# Nanobody designs against ribosomal protein uS15

The target is small ribosomal subunit protein uS15 from Polaromonas naphthalenivorans.

Target sequence: MIAKSIKAEIVKDNARSALDTGSPEVQVGLLTGRINELMPHFKTHAKDHHGRRGLLRMVSRRRKLLDYLKSKDASRYVALIAKLGLRK

Starting nanobody, numbered sequentially rather than by an antibody scheme: QVQLQESGGGLVQPGGSLRLSCAASGFTFSNYTMSWVRQAPGEGREWVSSIIWNEGATSYADSVKGRFTIARDNVKNTLYLLMDSLKSDDTAVYYCARNDVVRFRYDSWGQGTQVTVSS

In silico complex, binder last:
């Protein structure tokens, strides 16, 4: 589970403005943080099928948001992809 | 083997201009999104600009919008960054990098070229 303070930082880092809490950038950022938190678990617990199904839904949602953003604004899509590549 | 070689850096006064080049080899350059990323001394890497392969769409960090222009020449396999109105805050090593848009990472990096803006 992502801590509350870490979630707030992800929103801040990905927001297009101080008031942005729901844009594709913010949602992709939150999904990426949660996917990265959960991925190591499933590398060592491959038989947790219910939890793995939840992770796959998050990956699919992120892809749908990215596809949506690409179709609506290619420049925003490019910026988001580039920034995601620099996250640790 | 993938190779990216930056050039064109140097010492320039504030308000000056530079053009960075990145020669690419060992892959089909025209199939990849390419980026410029910079790193100032003692700081983390900062994304500067990217250009996608298919539609040529570009994007820029807010700190460089209106001053920098990314371009690519798919015949010469070369990526460019045209930098105008340079400021001291632009001093950094500038890296050319190839994006892996599937895995959300940079899978190849050049060695970097130093840009120094000194007043």

Every structure and outcome here is a computed prediction, and none comes from an assay.

Design 1. The starting nanobody takes methionine in place of Glu55, glutamate in place of Ser59 and valine in place of Tyr106. Predicted affinity falls sharply. Ser59 and Tyr106 originally hydrogen-bond to the target backbone at Ser75 and Ala82, respectively. Disturbing them may be the cause, but the variant has no reliable pose and the substitutions cannot be judged separately.

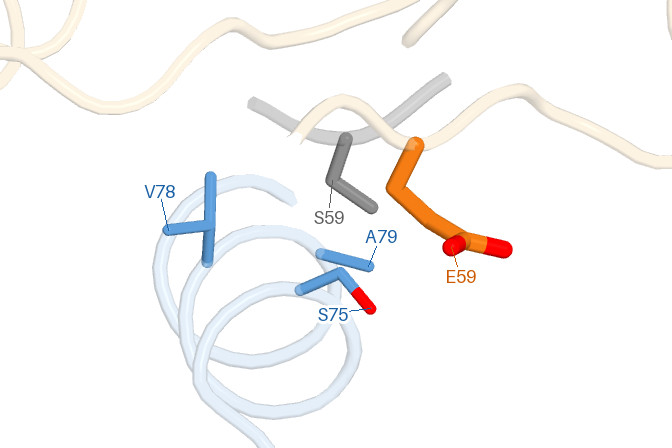
Glutamate (orange) in place of binder Ser59 (gray), with target Ser75, Val78 and Ala79 in blue. Dashes in these pictures mark polar contacts in a single prediction; some don't hold up in repeat predictions, and the text doesn't count them.

Design 2. Threonine in place of Ser35, in CDR1, is predicted to be tolerated. The serine only grazes target Ala82 and the threonine makes no lasting contact, so little seems to be at stake. The starting sequence remains the working design.

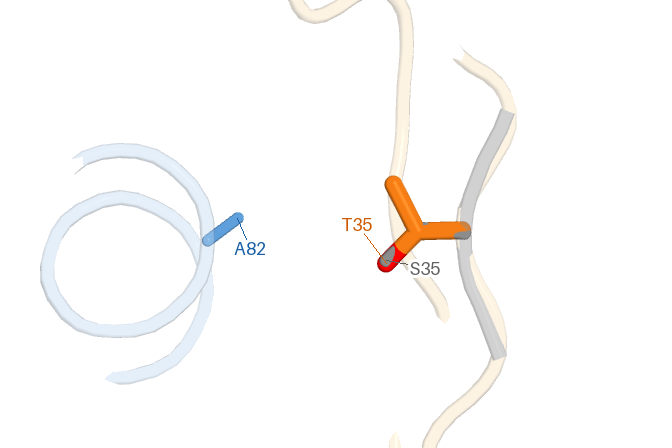
Threonine in place of Ser35, with target Ala82.

Design 3. With methionine in place of Ser50, aspartate in place of Asn99 and tryptophan in place of Phe104, the nanobody is expected to be a much weaker binder. Phe104 ordinarily rests against target Arg62, Leu66, Ile81 and Leu84, while the other two brush Ala82. The variant cannot be placed confidently, perhaps because added bulk and charge suit this largely nonpolar patch poorly.

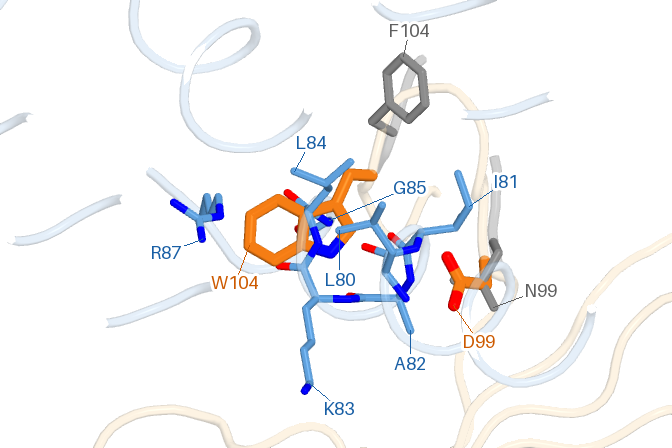
Tryptophan in place of Phe104 and aspartate in place of Asn99, overlaid on the earlier pose near target Ile81, Ala82 and Leu84.

Design 4. Proline in place of Phe29, in CDR1, is predicted to boost binding. Neither residue steadily touches the target, but elsewhere Ile52 now meets target Tyr77, Glu55 forms a salt bridge with target Lys70, and Ser59 adds a hydrogen bond to target Ser75. Proline restricts the backbone and may act indirectly through loop shape. This becomes the working design.

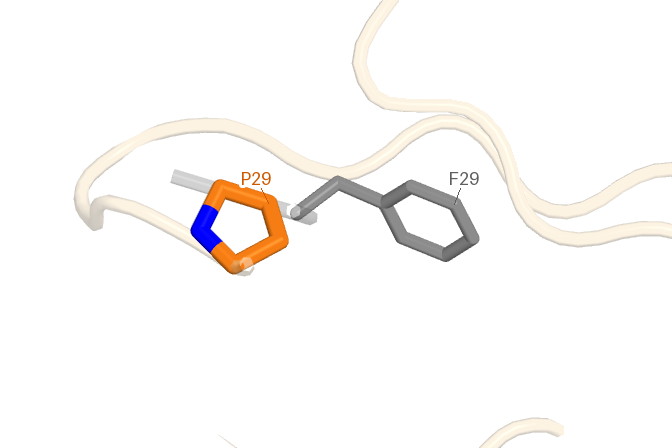
Proline in place of Phe29, with no target residue close enough to draw.

Design 5. With serine in place of Tyr106, in CDR3, predicted affinity decreases steeply. The tyrosine lies against target Ala82, Gly85 and Leu86 and hydrogen-bonds to the Ala82 backbone. Serine keeps a hydroxyl but probably lacks the reach and surface for either job, and no dependable pose emerges.

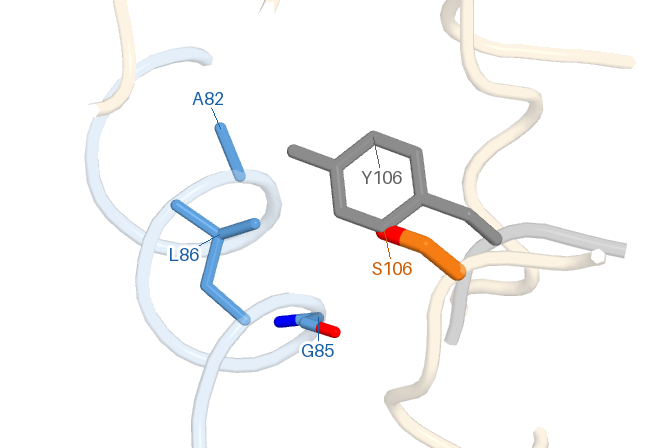
Serine in place of Tyr106, with target Ala82, Gly85 and Leu86.

Design 6. Glycine in place of Ser50, isoleucine in place of Asn99 and tyrosine in place of Val102 are together predicted to be advantageous. Ile99 packs against target Ala82 and Tyr102 against target Arg63, both previously glancing contacts. Gly50 only skims target Val78, and Ser59 loses its contact with target Ala79. Fuller CDR3 packing may explain the gain, though no substitution can be credited alone. All three enter the working design.

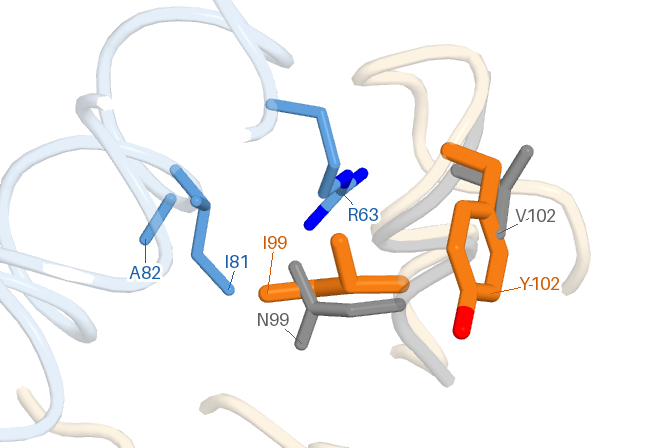
Isoleucine in place of Asn99 and tyrosine in place of Val102, with target Arg63, Ile81 and Ala82.

Design 7. Aspartate in place of Tyr106 is predicted to diminish binding greatly. The short, charged side chain keeps none of the tyrosine's contacts with target Ala82, Gly85 and Leu86. The wider interface shifts too: Trp47 leaves target Lys83, Phe104 leaves target Leu66, and the Val101 backbone hydrogen bond moves from target Arg63 to Arg62. New contacts with target Lys70 and Gly85 apparently do not compensate.

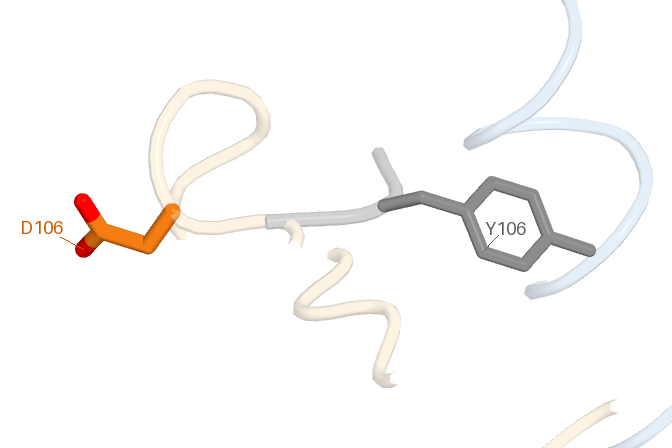
Aspartate in place of Tyr106, with the earlier binder overlaid on the new pose.

Design 8. Phenylalanine goes in place of Ser59, in CDR2, and predicted affinity falls a long way. The serine fits against target Ser75 and Val78, hydrogen-bonding to the backbone and side chain of Ser75. A phenyl ring cannot make those bonds and may not fit, although there is no trustworthy pose to confirm this.

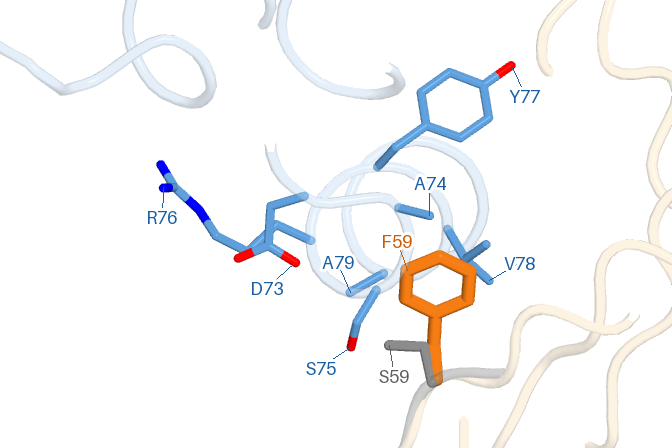
Phenylalanine in place of Ser59, overlaid on the earlier pose near target Ser75, Val78 and Ala79.

Design 9. With isoleucine in place of Phe104, in CDR3, the nanobody is expected to be a stronger binder. Isoleucine retains the contacts with target Arg62, Ile81 and Leu84 and gives up Leu66. The smaller, branched side chain may fit more comfortably, but the contacts alone do not explain the gain. Ile104 joins the working design.

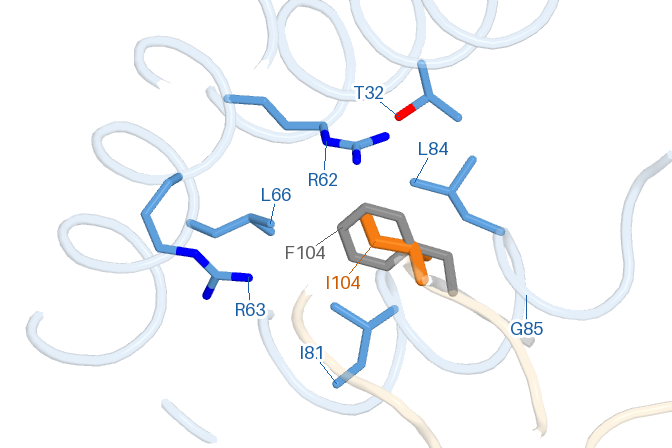
Isoleucine in place of Phe104, with target Arg62, Leu66, Ile81 and Leu84.

Design 10. Valine in place of Ile52, in CDR2, leaves predicted affinity about level. The shorter side chain still reaches target Tyr77 but loses Val78, suggesting that the latter contact is dispensable here. The working design keeps Ile52.

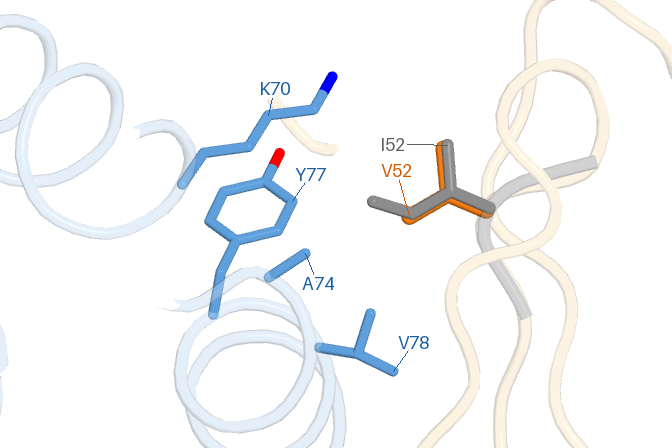
Valine in place of Ile52, with target Tyr77 and Val78.

Design 11. Lysine in place of Thr58, in CDR2, is predicted to make little difference and is not kept. A marginal contact with target Ser75 becomes a hydrogen bond from the binder's backbone, an interaction that makes no use of the new charge.

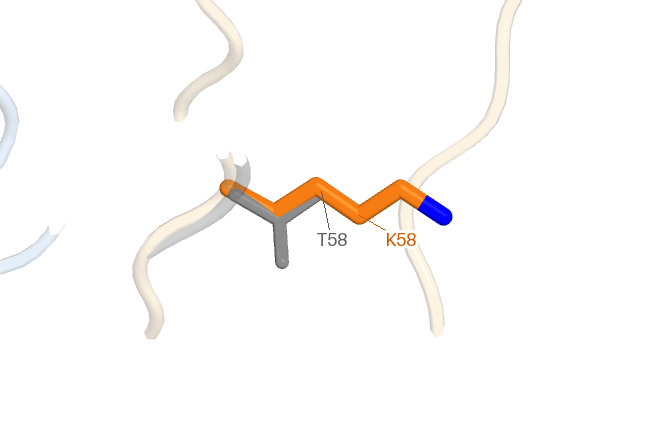
Lysine in place of Thr58, with no target residue close enough to draw.

Design 12. The nanobody takes lysine in place of Asn31, aspartate in place of Glu55 and valine in place of Tyr102, and predicted affinity hardly moves. Position 31 has no steady contact either way. The salt bridge to target Lys70 disappears, while Ile52 gains contact with that lysine. Position 102 trades packing against target Arg63 for a backbone hydrogen bond to Arg62. Losses and gains may cancel, and the working design stands.

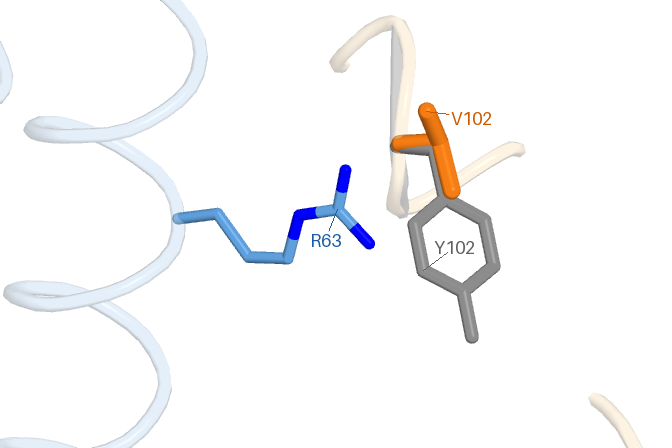
Valine in place of Tyr102, with target Arg63.

Design 13. Lysine in place of Thr58, tyrosine in place of Ser59 and glutamate in place of Tyr106 are predicted to be severely damaging in combination. No convincing complex emerges. Since Lys58 alone is neutral, suspicion falls on the other two, which replace the residues that hydrogen-bond to target Ser75 and Ala82.

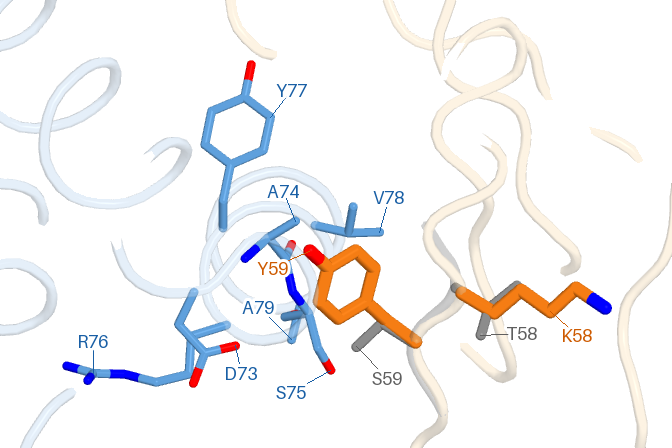
Tyrosine in place of Ser59 and lysine in place of Thr58, overlaid on the earlier pose near target Ser75 and Val78.

Design 14. With lysine in place of Ile99, valine in place of Tyr102 and aspartate in place of Tyr106, predicted affinity decreases drastically. The pose is uncertain, and Asp106 could suffice to explain the loss, given design 7. Lys99 also puts a charge where isoleucine meets nonpolar target Ile81 and Ala82, but its own cost is unknown.

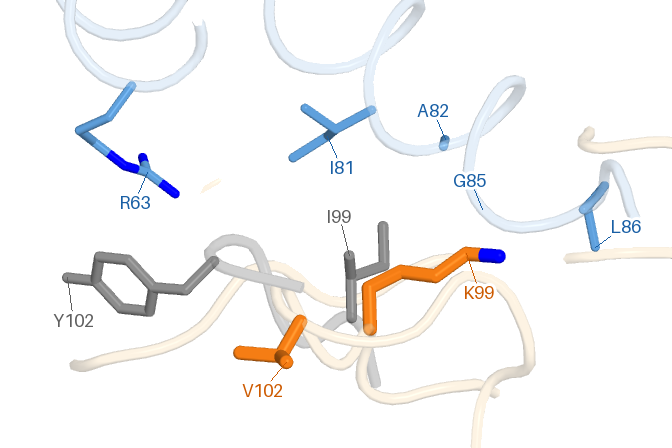
Lysine in place of Ile99 and valine in place of Tyr102, overlaid on the earlier pose near target Arg63, Ile81 and Ala82.

Design 15. A variant with serine in place of Gly50, valine in place of Ile99 and phenylalanine in place of Tyr106 is expected to be a weaker binder. Phe106 preserves the ring's packing but cannot hydrogen-bond to target Ala82. Val99 merely brushes target Ile81, which also loses contact with binder Thr33 and Val101, while Ser50 touches the target only lightly. The missing bond and the looser packing could both contribute.

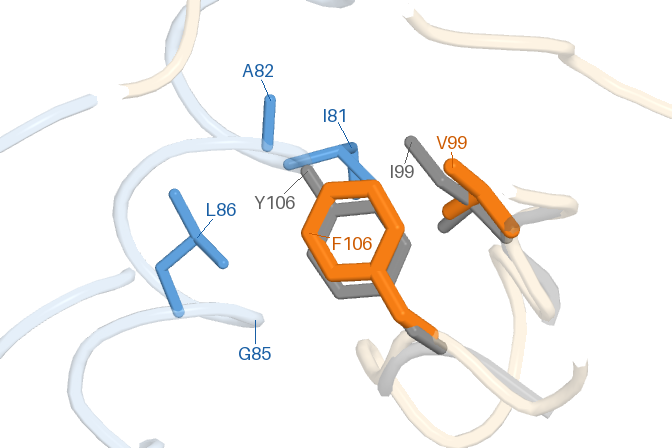
Phenylalanine in place of Tyr106 and valine in place of Ile99, with target Ile81, Ala82, Gly85 and Leu86.

Design 16. Arginine in place of Gly50, in CDR2, is predicted to diminish binding severely. Glycine just reaches target Val78, and a long, charged side chain probably finds no room there. The variant has no well-defined pose.

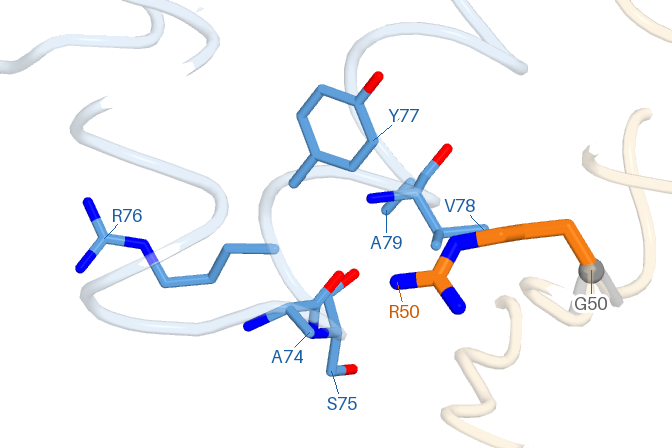
Arginine in place of Gly50, overlaid on the earlier pose near target Val78 and Ala79.

Design 17. Valine in place of Ile51, in CDR2, is predicted to be tolerated, without benefit. Both residues only graze target Val78, so trimming a carbon seems to matter little. Ile51 stays.

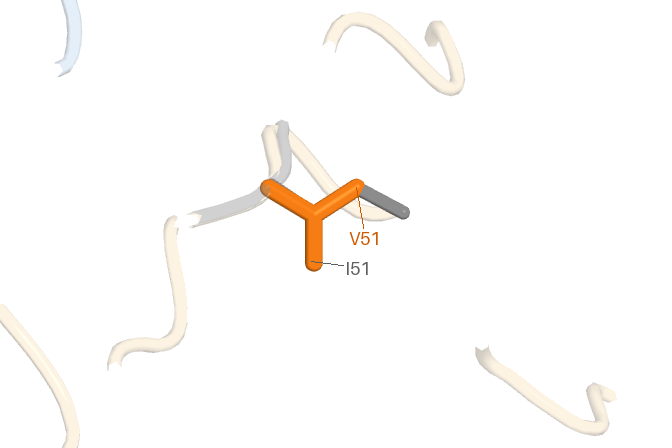
Valine in place of Ile51, with no target residue close enough to draw.

Design 18. With arginine in place of Ala57, in CDR2, predicted affinity is essentially unchanged. The longer side chain firms up a faint contact with target Ala74, so there appears to be room for it but little to gain. It is not carried forward.

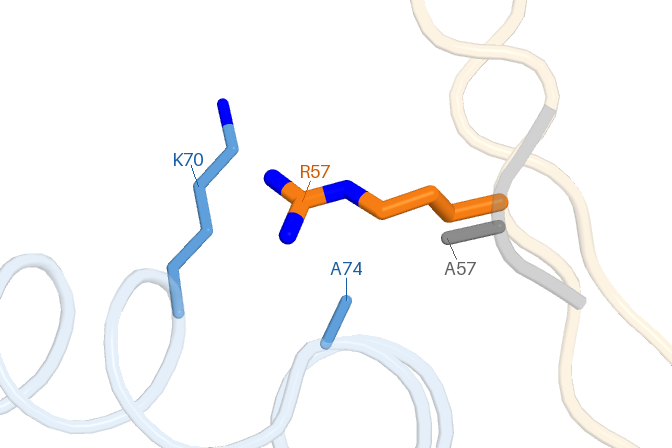
Arginine in place of Ala57, with target Lys70 and Ala74.

Design 19. Phenylalanine in place of Tyr102, in CDR3, is predicted to be neutral. The ring gives up its packing against target Arg63 and only skims Arg62. As in design 12, that packing looks dispensable. The working design retains tyrosine.

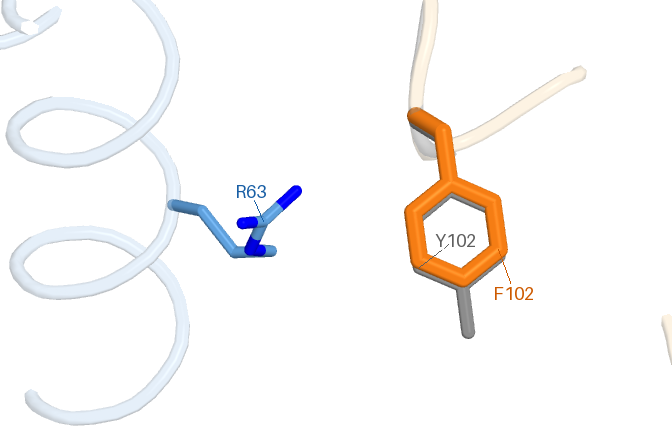
Phenylalanine in place of Tyr102, with target Arg63.

The best overall is design 9, which differs from the start by carrying Pro29, Gly50, Ile99, Tyr102 and Ile104. It is expected to be a much stronger binder than the starting nanobody, and its interface is modelled with moderate confidence.

Final sequence: QVQLQESGGGLVQPGGSLRLSCAASGFTPSNYTMSWVRQAPGEGREWVSGIIWNEGATSYADSVKGRFTIARDNVKNTLYLLMDSLKSDDTAVYYCARIDVYRIRYDSWGQGTQVTVSS

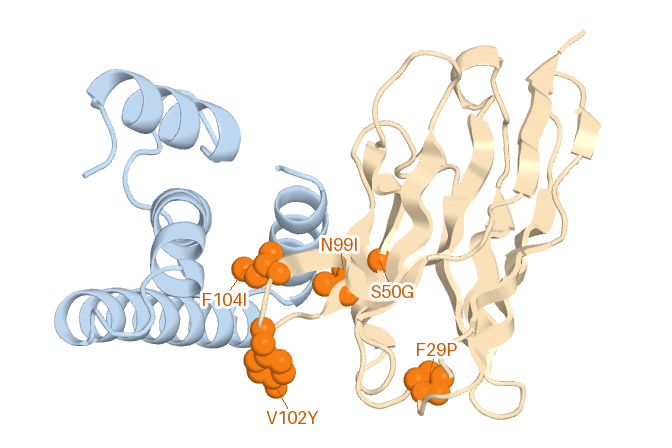
The whole final complex, with the target pale blue, the binder pale orange and the side chains that differ from the start as orange spheres.

The predictions favor a binder that covers the target's helical surface from Ser75 to Leu86 with nonpolar side chains and hydrogen-bonds to its backbone. Binder Tyr106 has the clearest support, with its ring against target Ala82, Gly85 and Leu86 and its hydrogen bond to Ala82. Position 59 appears to need a small hydrogen-bonding residue, such as serine, facing target Ser75.

Around target Ile81, the predictions prefer isoleucine to phenylalanine at binder position 104. Ile99 and Gly50 also look suitable, though their benefit is seen only in a combined change, and Pro29 is favored without a steady contact of its own. The framework supplies further packing, untested by substitution: Trp47 lies against target Ala79, Ala82 and Lys83, while binder Val37, Arg45 and Trp109 meet target Leu86.

Binder positions 31, 35, 51, 52, 55, 57, 58 and 102 accept the substitutions tried with little predicted effect, and the salt bridge to target Lys70 seems replaceable. The predictions argue against a short or acidic residue at 106, an aromatic ring at 59 and a long, charged side chain at 50.